A Minibinder for the Exonuclease MGME1

The target is human mitochondrial genome maintenance exonuclease 1 (MGME1). The site combines a helix bearing both hydrophobic and basic side chains with a neighboring surface of helices, loops and strands, rich in aromatic residues. The binder is a helical protein of 104 residues. Every structure and outcome described here is a computed prediction, not a laboratory measurement.

Target sequence: VPQNWFPIFNPERSDKPNASDPSVPLKIPLQRNVIPSVTRVLQQTMTKQQVFLLERWKQRMILELGEDGFKEYTSNVFLQGKRFHEALESILSPQETLKERDENLLKSGYIESVQHILKDVSGVRALESAVQHETLNYIGLLDCVAEYQGKLCVIDWKTSEKPKPFIQSTFDNPLQVVAYMGAMNHDTNYSFQVQCGLIVVAYKDGSPAHPHFMDAELCSQYWTKWLLRLEEYTEKKKNQ

Starting binder sequence: SPELAEELVQSIEWLAKEVEELLRMGDLWYAAWMARMAVDFAEDLGDPELVRRAAELIVRLARIAGRPELVEEAIRVFEELARRNPDPEIREIAEEAIRRLREL

A model of the two together, with the target as the first chain:
């Protein structure tokens, strides 16, 4: 139980949509500052077991591929993820046309994988947008805020080369989502709030993506775990 | 090496505890993902007792979830394990897990 619990929901913020919607999704730029990012907090508070499992996976990959092969593999995974997020931002942006996009971005197995999910996504409110929790003092960059099957969600897009997802990012992905959610709900750049999360795992071979919906109750439970990680991070920095 | 084996045991036990917590929270998807990791790492170690413990996590998860597609996926996991693993004790553990899953 965190020592300094703080609510994920902002009771001072209206739960009703504002009638004056902007014509484009919000894209708040990241600010240079000294407060930690969500991903840094999570990376710096990994358990001993999480660190060991990641290192074990890396060593097995290096044994299989060689050091140069592993470097090429990780570089390619990073590039594919970047292209996937760029394609999704382009697809979900109402201001862009297909002619303004690199057509090769649309010919990805990952994009094929998410097509059935995208049919259920509407009302895009934010894309690749910075969030800051002004009270708890952390920042993040969320992928998307939109309605999924009628529920407003913070949506996080992940790629996976079946059957072994990239281990580093999957242990804590629900914490990342709820941390962004809490930050957005308490960020003055946003006039609305969100209680649900969605993690979408897309597959390289185009197999149907898995949507992992997190309702408000589940998000609240993950929020408590996020607060513990943030508290642990803060204690580490005091002792440095 | 003995140090590597002990770290794997501790990590698999940690995964088992995380699976129980995720089940308590009702997050069946992440529970299944971590349970699969526990099996994968237990097989890497080659320790039949740890494989049995990881298999029990998957069977318990499938029972609680009550989802036919999760049962079918769990069966495929253990069919692969039984087919490829040279240790007859591990193959028997996989086959017993399959029998229990088919009763669901």
């Amino acid at each position: 139980v965190p020592q300094n619990w703080f609510p994920i929901f902002n009771p001072e913020r209206s739960d009703k949509p504002n009638a004056s919607d902007p014509s484009v999704p919000l894209k708040i730029p990241l600010q240079r500052n000294v407060i930690p990012s969500v991903t840094r907090v999570l990376q710096q508070t990994m358990t001993k077991q999480q660190v060991f499992l990641l290192e074990r996976w890396k060593q097995r990959m290096i044994l299989e591929l060689g050091e140069d092969g592993f470097k090429e593999y990780t570089s390619n995974v990073f590039l594919q993820g970047k292209r996937f997020h760029e394609a999704l931002e382009s697809i979900l942006s109402p201001q862009e046309t297909l002619k303004e996009r690199d057509e090769n971005l649309l010919k990805s197995g990952y994009i094929e994988s998410v097509q059935h999910i995208l049919k259920d996504v509407s009302g895009v409110r934010a894309l690749e947008s910075a969030v800051q929790h002004e009270t708890l003092n952390y920042i993040g960059l969320l992928d998307c805020v939109a309605e999924y099957q009628g529920k407003l969600c913070v949506i996080d897009w992940k790629t996976s080369e079946k059957p072994k997802p990239f281990i580093q990012s999957t242990f804590d992905n629900p914490l990342q989502v709820v941390a962004y959610m809490g930050a957005m709900n308490h960020d003055t750049n946003y006039s609305f709030q969100v209680q649900c999360g969605l993690i979408v795992v897309a597959y390289k071979d185009g197999s149907p993506a898995h949507p992992h919906f997190m309702d408000a109750e589940l998000c609240s439970q993950y929020w408590t775990k996020w607060l513990l990680r943030l508290e642990e991070y803060t204690e580490k920095k005091k002792n440095q | 090496s003995p140090e590597l084996a002990e770290e794997l045991v501790q990590s698999i036990e940690w995964l088992a505890k995380e699976v129980e917590e995720l089940l308590r929270m009702g997050d069946l998807w992440y529970a299944a993902w971590m349970a699969r990791m526990a099996v994968d790492f237990a097989e890497d170690l080659g320790d039949p007792e740890l494989v049995r413990r990881a298999a029990e996590l998957i069977v318990r998860l499938a029972r609680i979830a009550g989802r036919p597609e999760l049962v079918e996926e769990a069966i495929r996991v253990f069919e692969e394990l039984a087919r490829r693993n040279p240790d007859p004790e591990i193959r028997e553990i996989a086959e017993e897990a399959i029998r229990r899953l088919r009763e669901l």

In the starting model, the binder's first helix lies across target Phe52 and Leu53 and reaches Tyr222 and Lys225. Its second helix runs from target His210 and His212, past Phe171, to Arg56 and Arg60. Each variant is made from, and compared with, the best design so far, called the incumbent.

The first variant, p.Val59Ala/p.Leu61Val, shortens two side chains in the binder's third helix, neither in steady contact with the target. The prediction reads: probably a better binder. The new residues also stay off the interface, so contacts do not explain the gain, though packing within the binder may have changed. This variant becomes the incumbent.

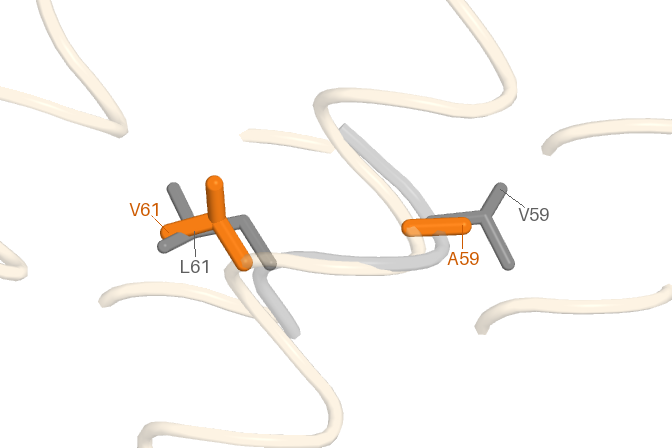
Binder substitutions p.Val59Ala/p.Leu61Val, with old side chains gray and new ones orange; target residues, blue in close-ups, are too distant to appear. Throughout, dashed lines are the polar contacts of just the one model drawn; only those that persist from model to model count as bonds in the text.

The variant p.Ala59Val/p.Phe78Leu/p.Ile93Leu alters the third, fourth and fifth helices at positions without stable target contacts. Relative to the incumbent, the predicted outcome is a wash. The replacements do not engage the target either. Elsewhere, binder Tyr30 trades packing against target His212 for packing and a backbone hydrogen bond at Phe171, without evident net benefit. The incumbent stays.

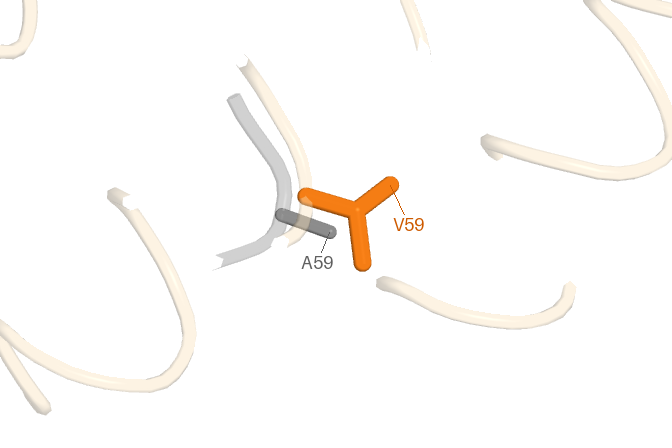
Binder p.Ala59Val, with no target residue near enough to draw.

In p.Trp29Leu, the second helix gives up a tryptophan that hydrogen-bonds to target His210 and rests against both His210 and His212. Set against the incumbent, its modelled binding is judged worse. Leucine still meets both histidines, but it has neither the broad indole ring nor a side-chain hydrogen-bond donor, which probably accounts for the loss. Trp29 is kept.

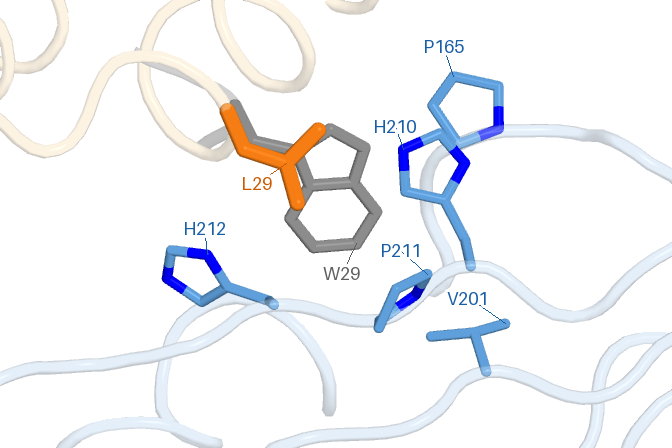
Binder p.Trp29Leu among target Pro165, Val201, His210, Pro211 and His212.

The variant p.Ser11Leu/p.Trp29Ser replaces the same tryptophan along with a first-helix serine that lies against target Gln49, Phe52 and Leu53. Calculations indicate that the pair strongly disfavors complex formation, and it is dropped. Binder Leu11 keeps Phe52 and Leu53 as partners, Ser29 only grazes His212, and binder Trp14 loses target Gln50 and Leu53. Removal of the indole is a likely contributor, but added bulk at position 11 may also disturb the first helix.

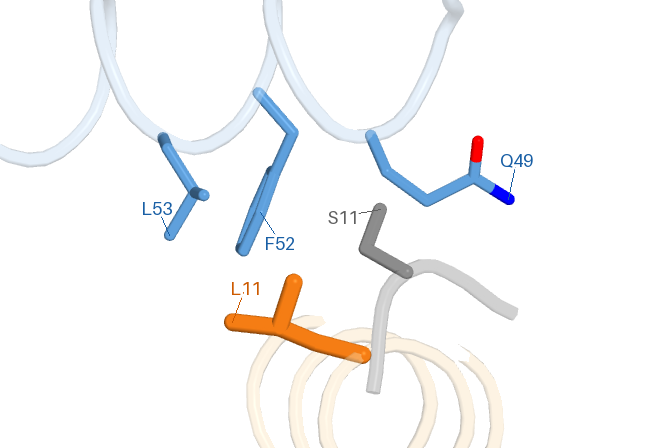
Binder p.Ser11Leu beside target Gln49, Phe52 and Leu53.

With p.Glu20Ile/p.Ala59Val, a first-helix charge is removed and valine returns to the third helix, at positions with no lasting target contact. This is predicted to be, most likely, a neutral change. Neither new side chain finds a partner on the target, and the incumbent stands.

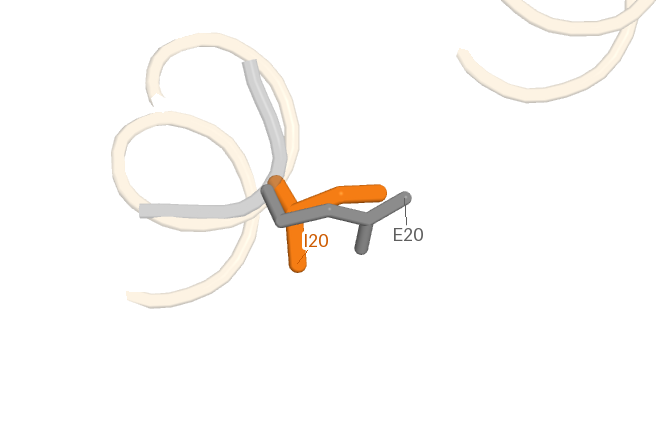
Binder p.Glu20Ile, with no target residue in drawing range.

The variant p.Arg36Ile/p.Ala59Val pairs that valine with replacement of a second-helix arginine lying near the like charge of target Lys164. The computed outcome is a slight gain over the incumbent. Neither new residue makes a steady target contact. Relief of charge repulsion is a plausible reason, although the two substitutions are not separated here. Both are carried forward.

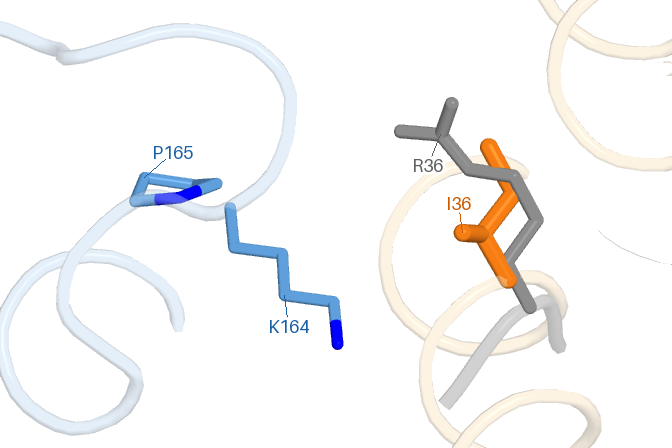
Binder p.Arg36Ile near target Lys164 and Pro165.

In p.Ile36Arg/p.Glu43Leu, two second-helix residues that do not engage the target are replaced. Weighed against the incumbent, predicted binding is slightly worse. Arg36 and Leu43 form no persistent target contacts. Both substitutions make the binder's charge more positive, which may suit this basic part of the target less well. Neither is kept.

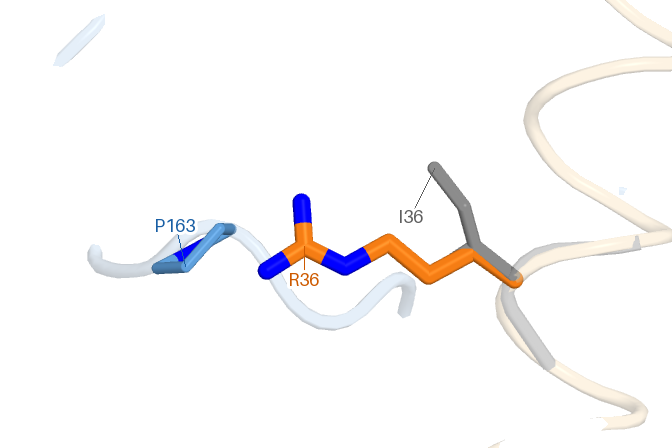
Binder p.Ile36Arg near target Pro163.

The variant p.Ala32Ile/p.Ile36Arg enlarges two second-helix side chains, both without regular target partners. The calculations indicate that it disfavors complex formation, so the incumbent remains. Arg36 brushes target Pro163, Lys164 and Pro165. Binder Trp29 loses its packing against target Val201 and His212, and binder Asp40 loses a salt bridge to target Arg60. A branched residue one turn from Trp29 may displace the ring, though the arginine could share responsibility.

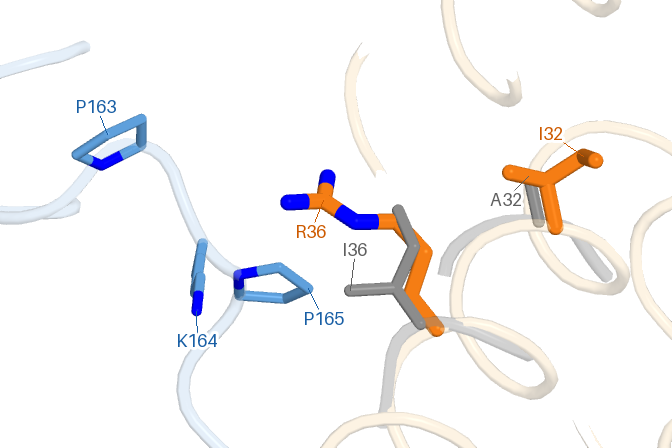
Binder p.Ala32Ile/p.Ile36Arg with target Pro163, Lys164 and Pro165.

In p.Ile12Val/p.Ala16Leu/p.Ile36Arg, the arginine accompanies two first-helix substitutions; none of the outgoing residues holds a target contact. The model suggests probably no change in binding. Arg36 again skims target Pro163 through Pro165, Val12 and Leu16 stay off the interface, and binder Leu8 gains contact with target Arg56. Any cost of the arginine seems small or offset here. The incumbent is retained.

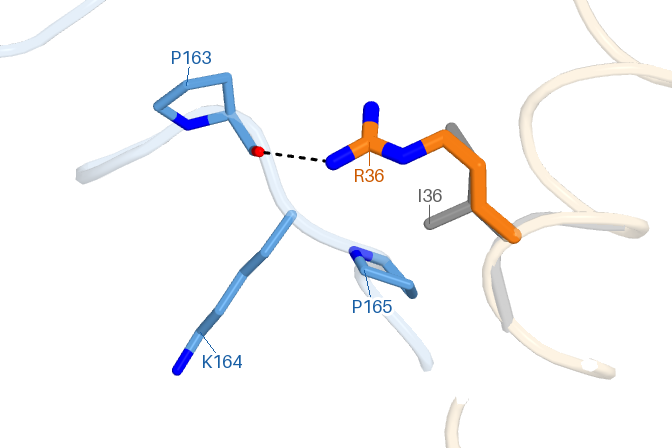
Binder p.Ile36Arg alongside target Pro163, Lys164 and Pro165.

The variant p.Ile36Arg/p.Arg67Asp/p.Val71Leu changes the second helix, a loop and the fourth helix, again where steady target contacts are absent. With the incumbent as reference, the predicted outcome is a draw, and nothing is adopted. Arg36 lies against target Lys164 despite their like charges, and the salt bridge from binder Asp40 to target Arg60 disappears. Neither feature appears decisive, although the charge reversal at binder position 67 might compensate.

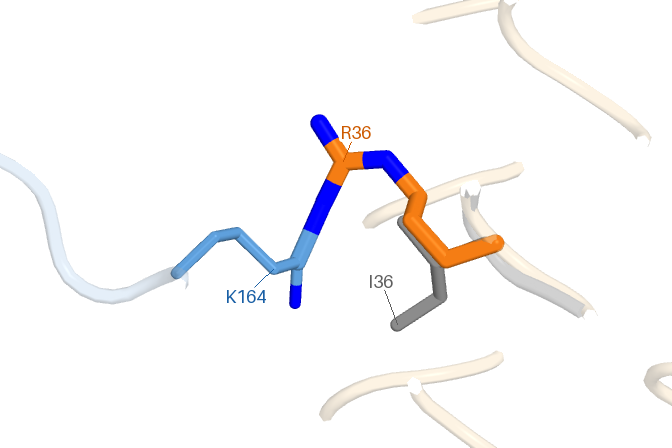
Binder p.Ile36Arg next to target Lys164.

In p.Ile36Arg/p.Glu56Ala/p.Arg60Ala, the arginine is combined with removal of two charges from the binder's third helix. None of the three old residues consistently touches the target. Compared with the incumbent, modelled binding is judged far worse. The binder adopts a different pose, with Arg36 against the like charge of target Arg60. Binder Glu56 and Arg60 are suitably spaced to stabilize their own helix by pairing, so their loss may matter, but the cause is unresolved. The variant is set aside.

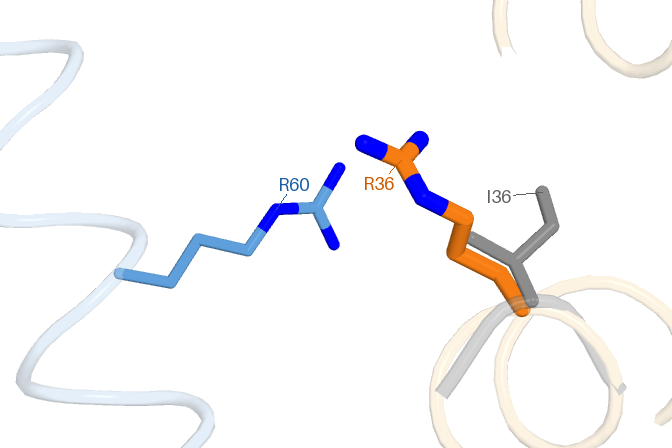
Binder p.Ile36Arg near target Arg60, with the old binder laid onto the new pose.

The variant p.Glu6Lys/p.Val51Ile/p.Ile58Leu reverses a first-helix charge and reshapes two third-helix side chains, all lacking stable target contacts. Calculations indicate that it favors complex formation. The new residues also remain off the interface, while binder Leu4 gains target Arg56 and binder Leu15 loses target Phe171. These shifts do not clearly explain the gain, which may arise within the helical bundle. All three substitutions enter the incumbent.

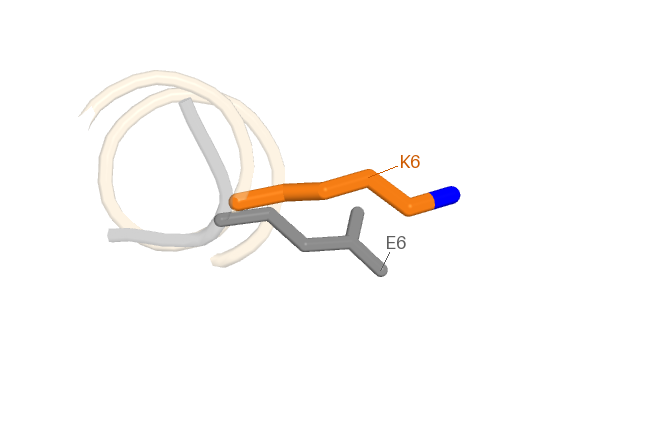
Binder p.Glu6Lys, with no target residue close enough to show.

The substitution p.Phe41Trp enlarges a second-helix ring that sits against target Leu53 and Arg56. The prediction: probably a far worse binder. Tryptophan keeps both partners and adds target Arg60 and Phe166, but among other shifts, binder Trp14 and Leu15 both lose target Leu53. The larger ring may wedge the first helix away from this hydrophobic patch, at a cost the added contacts do not repay. Phe41 stays.

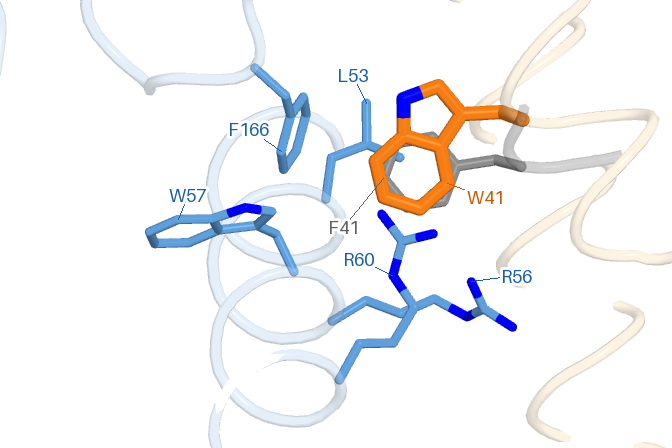
Binder p.Phe41Trp among target Leu53, Arg56, Trp57, Arg60 and Phe166.

The variant p.Lys6Glu/p.Ile36Arg/p.Ile51Val restores three starting residues at positions currently without steady target partners. Against the incumbent, the computed outcome is a loss. The restored residues form no lasting contacts that would explain it, but Leu58, which is still present, appears insufficient to preserve the earlier gains. The reversions are discarded.

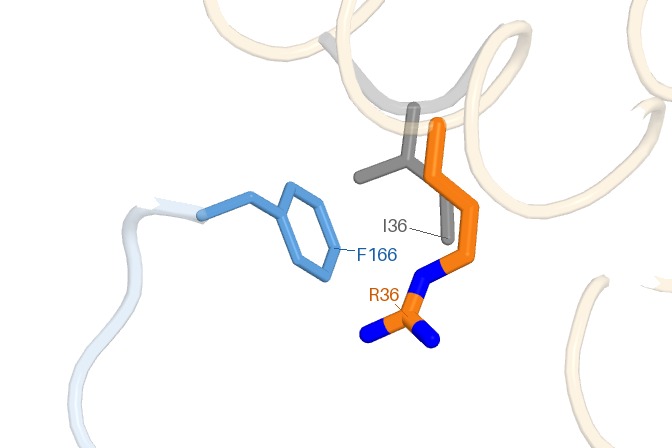
Binder p.Ile36Arg with target Phe166.

The best design overall is therefore p.Glu6Lys/p.Arg36Ile/p.Val51Ile/p.Ile58Leu/p.Leu61Val, with position 59 back at its original valine. It is predicted to bind far better than the start, and its interface is modelled with confidence.

Final binder sequence: SPELAKELVQSIEWLAKEVEELLRMGDLWYAAWMAIMAVDFAEDLGDPELIRRAAELLVRVARIAGRPELVEEAIRVFEELARRNPDPEIREIAEEAIRRLREL

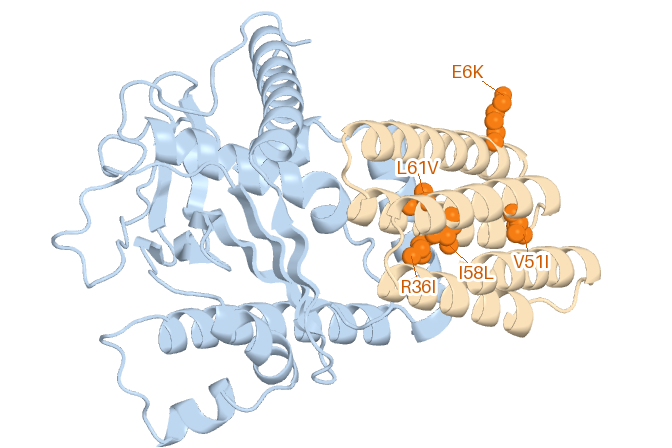
The final complex, with the target pale blue, the binder pale orange and side chains that differ from the start as orange spheres.

The predictions favor a binder that lays hydrophobic and aromatic side chains from two helices across this site. Binder Leu4 and Leu8 cover target Phe52, while binder Ser11, Trp14, Leu15 and Phe41 surround target Leu53. Binder Trp14, Met34 and Met37 meet target Phe171, binder Trp29 and Tyr30 meet target His212, and binder Leu22 and Met25 meet target Tyr222. Acidic residues complete the interface: binder Asp27 hydrogen-bonds to target His212 and Tyr222, Glu21 pairs with target Lys225, and Asp40 and Asp44 face the basic patch of target Arg56 and Arg60. Most of these positions are never varied, so their roles rest on modelled contacts alone.

Where single substitutions give direct evidence, the predictions favor tryptophan over leucine at binder position 29 and phenylalanine over tryptophan at 41, suggesting that fit matters more than size. More tentatively, they favor an uncharged residue at 36, since variants restoring arginine range from neutral to far worse, always alongside other changes. Added bulk at binder positions 11 or 32 and removal of the binder's charges at 56 and 60 also warrant caution. Every predicted gain comes from leaving the main contact residues intact and adjusting positions beside or behind them.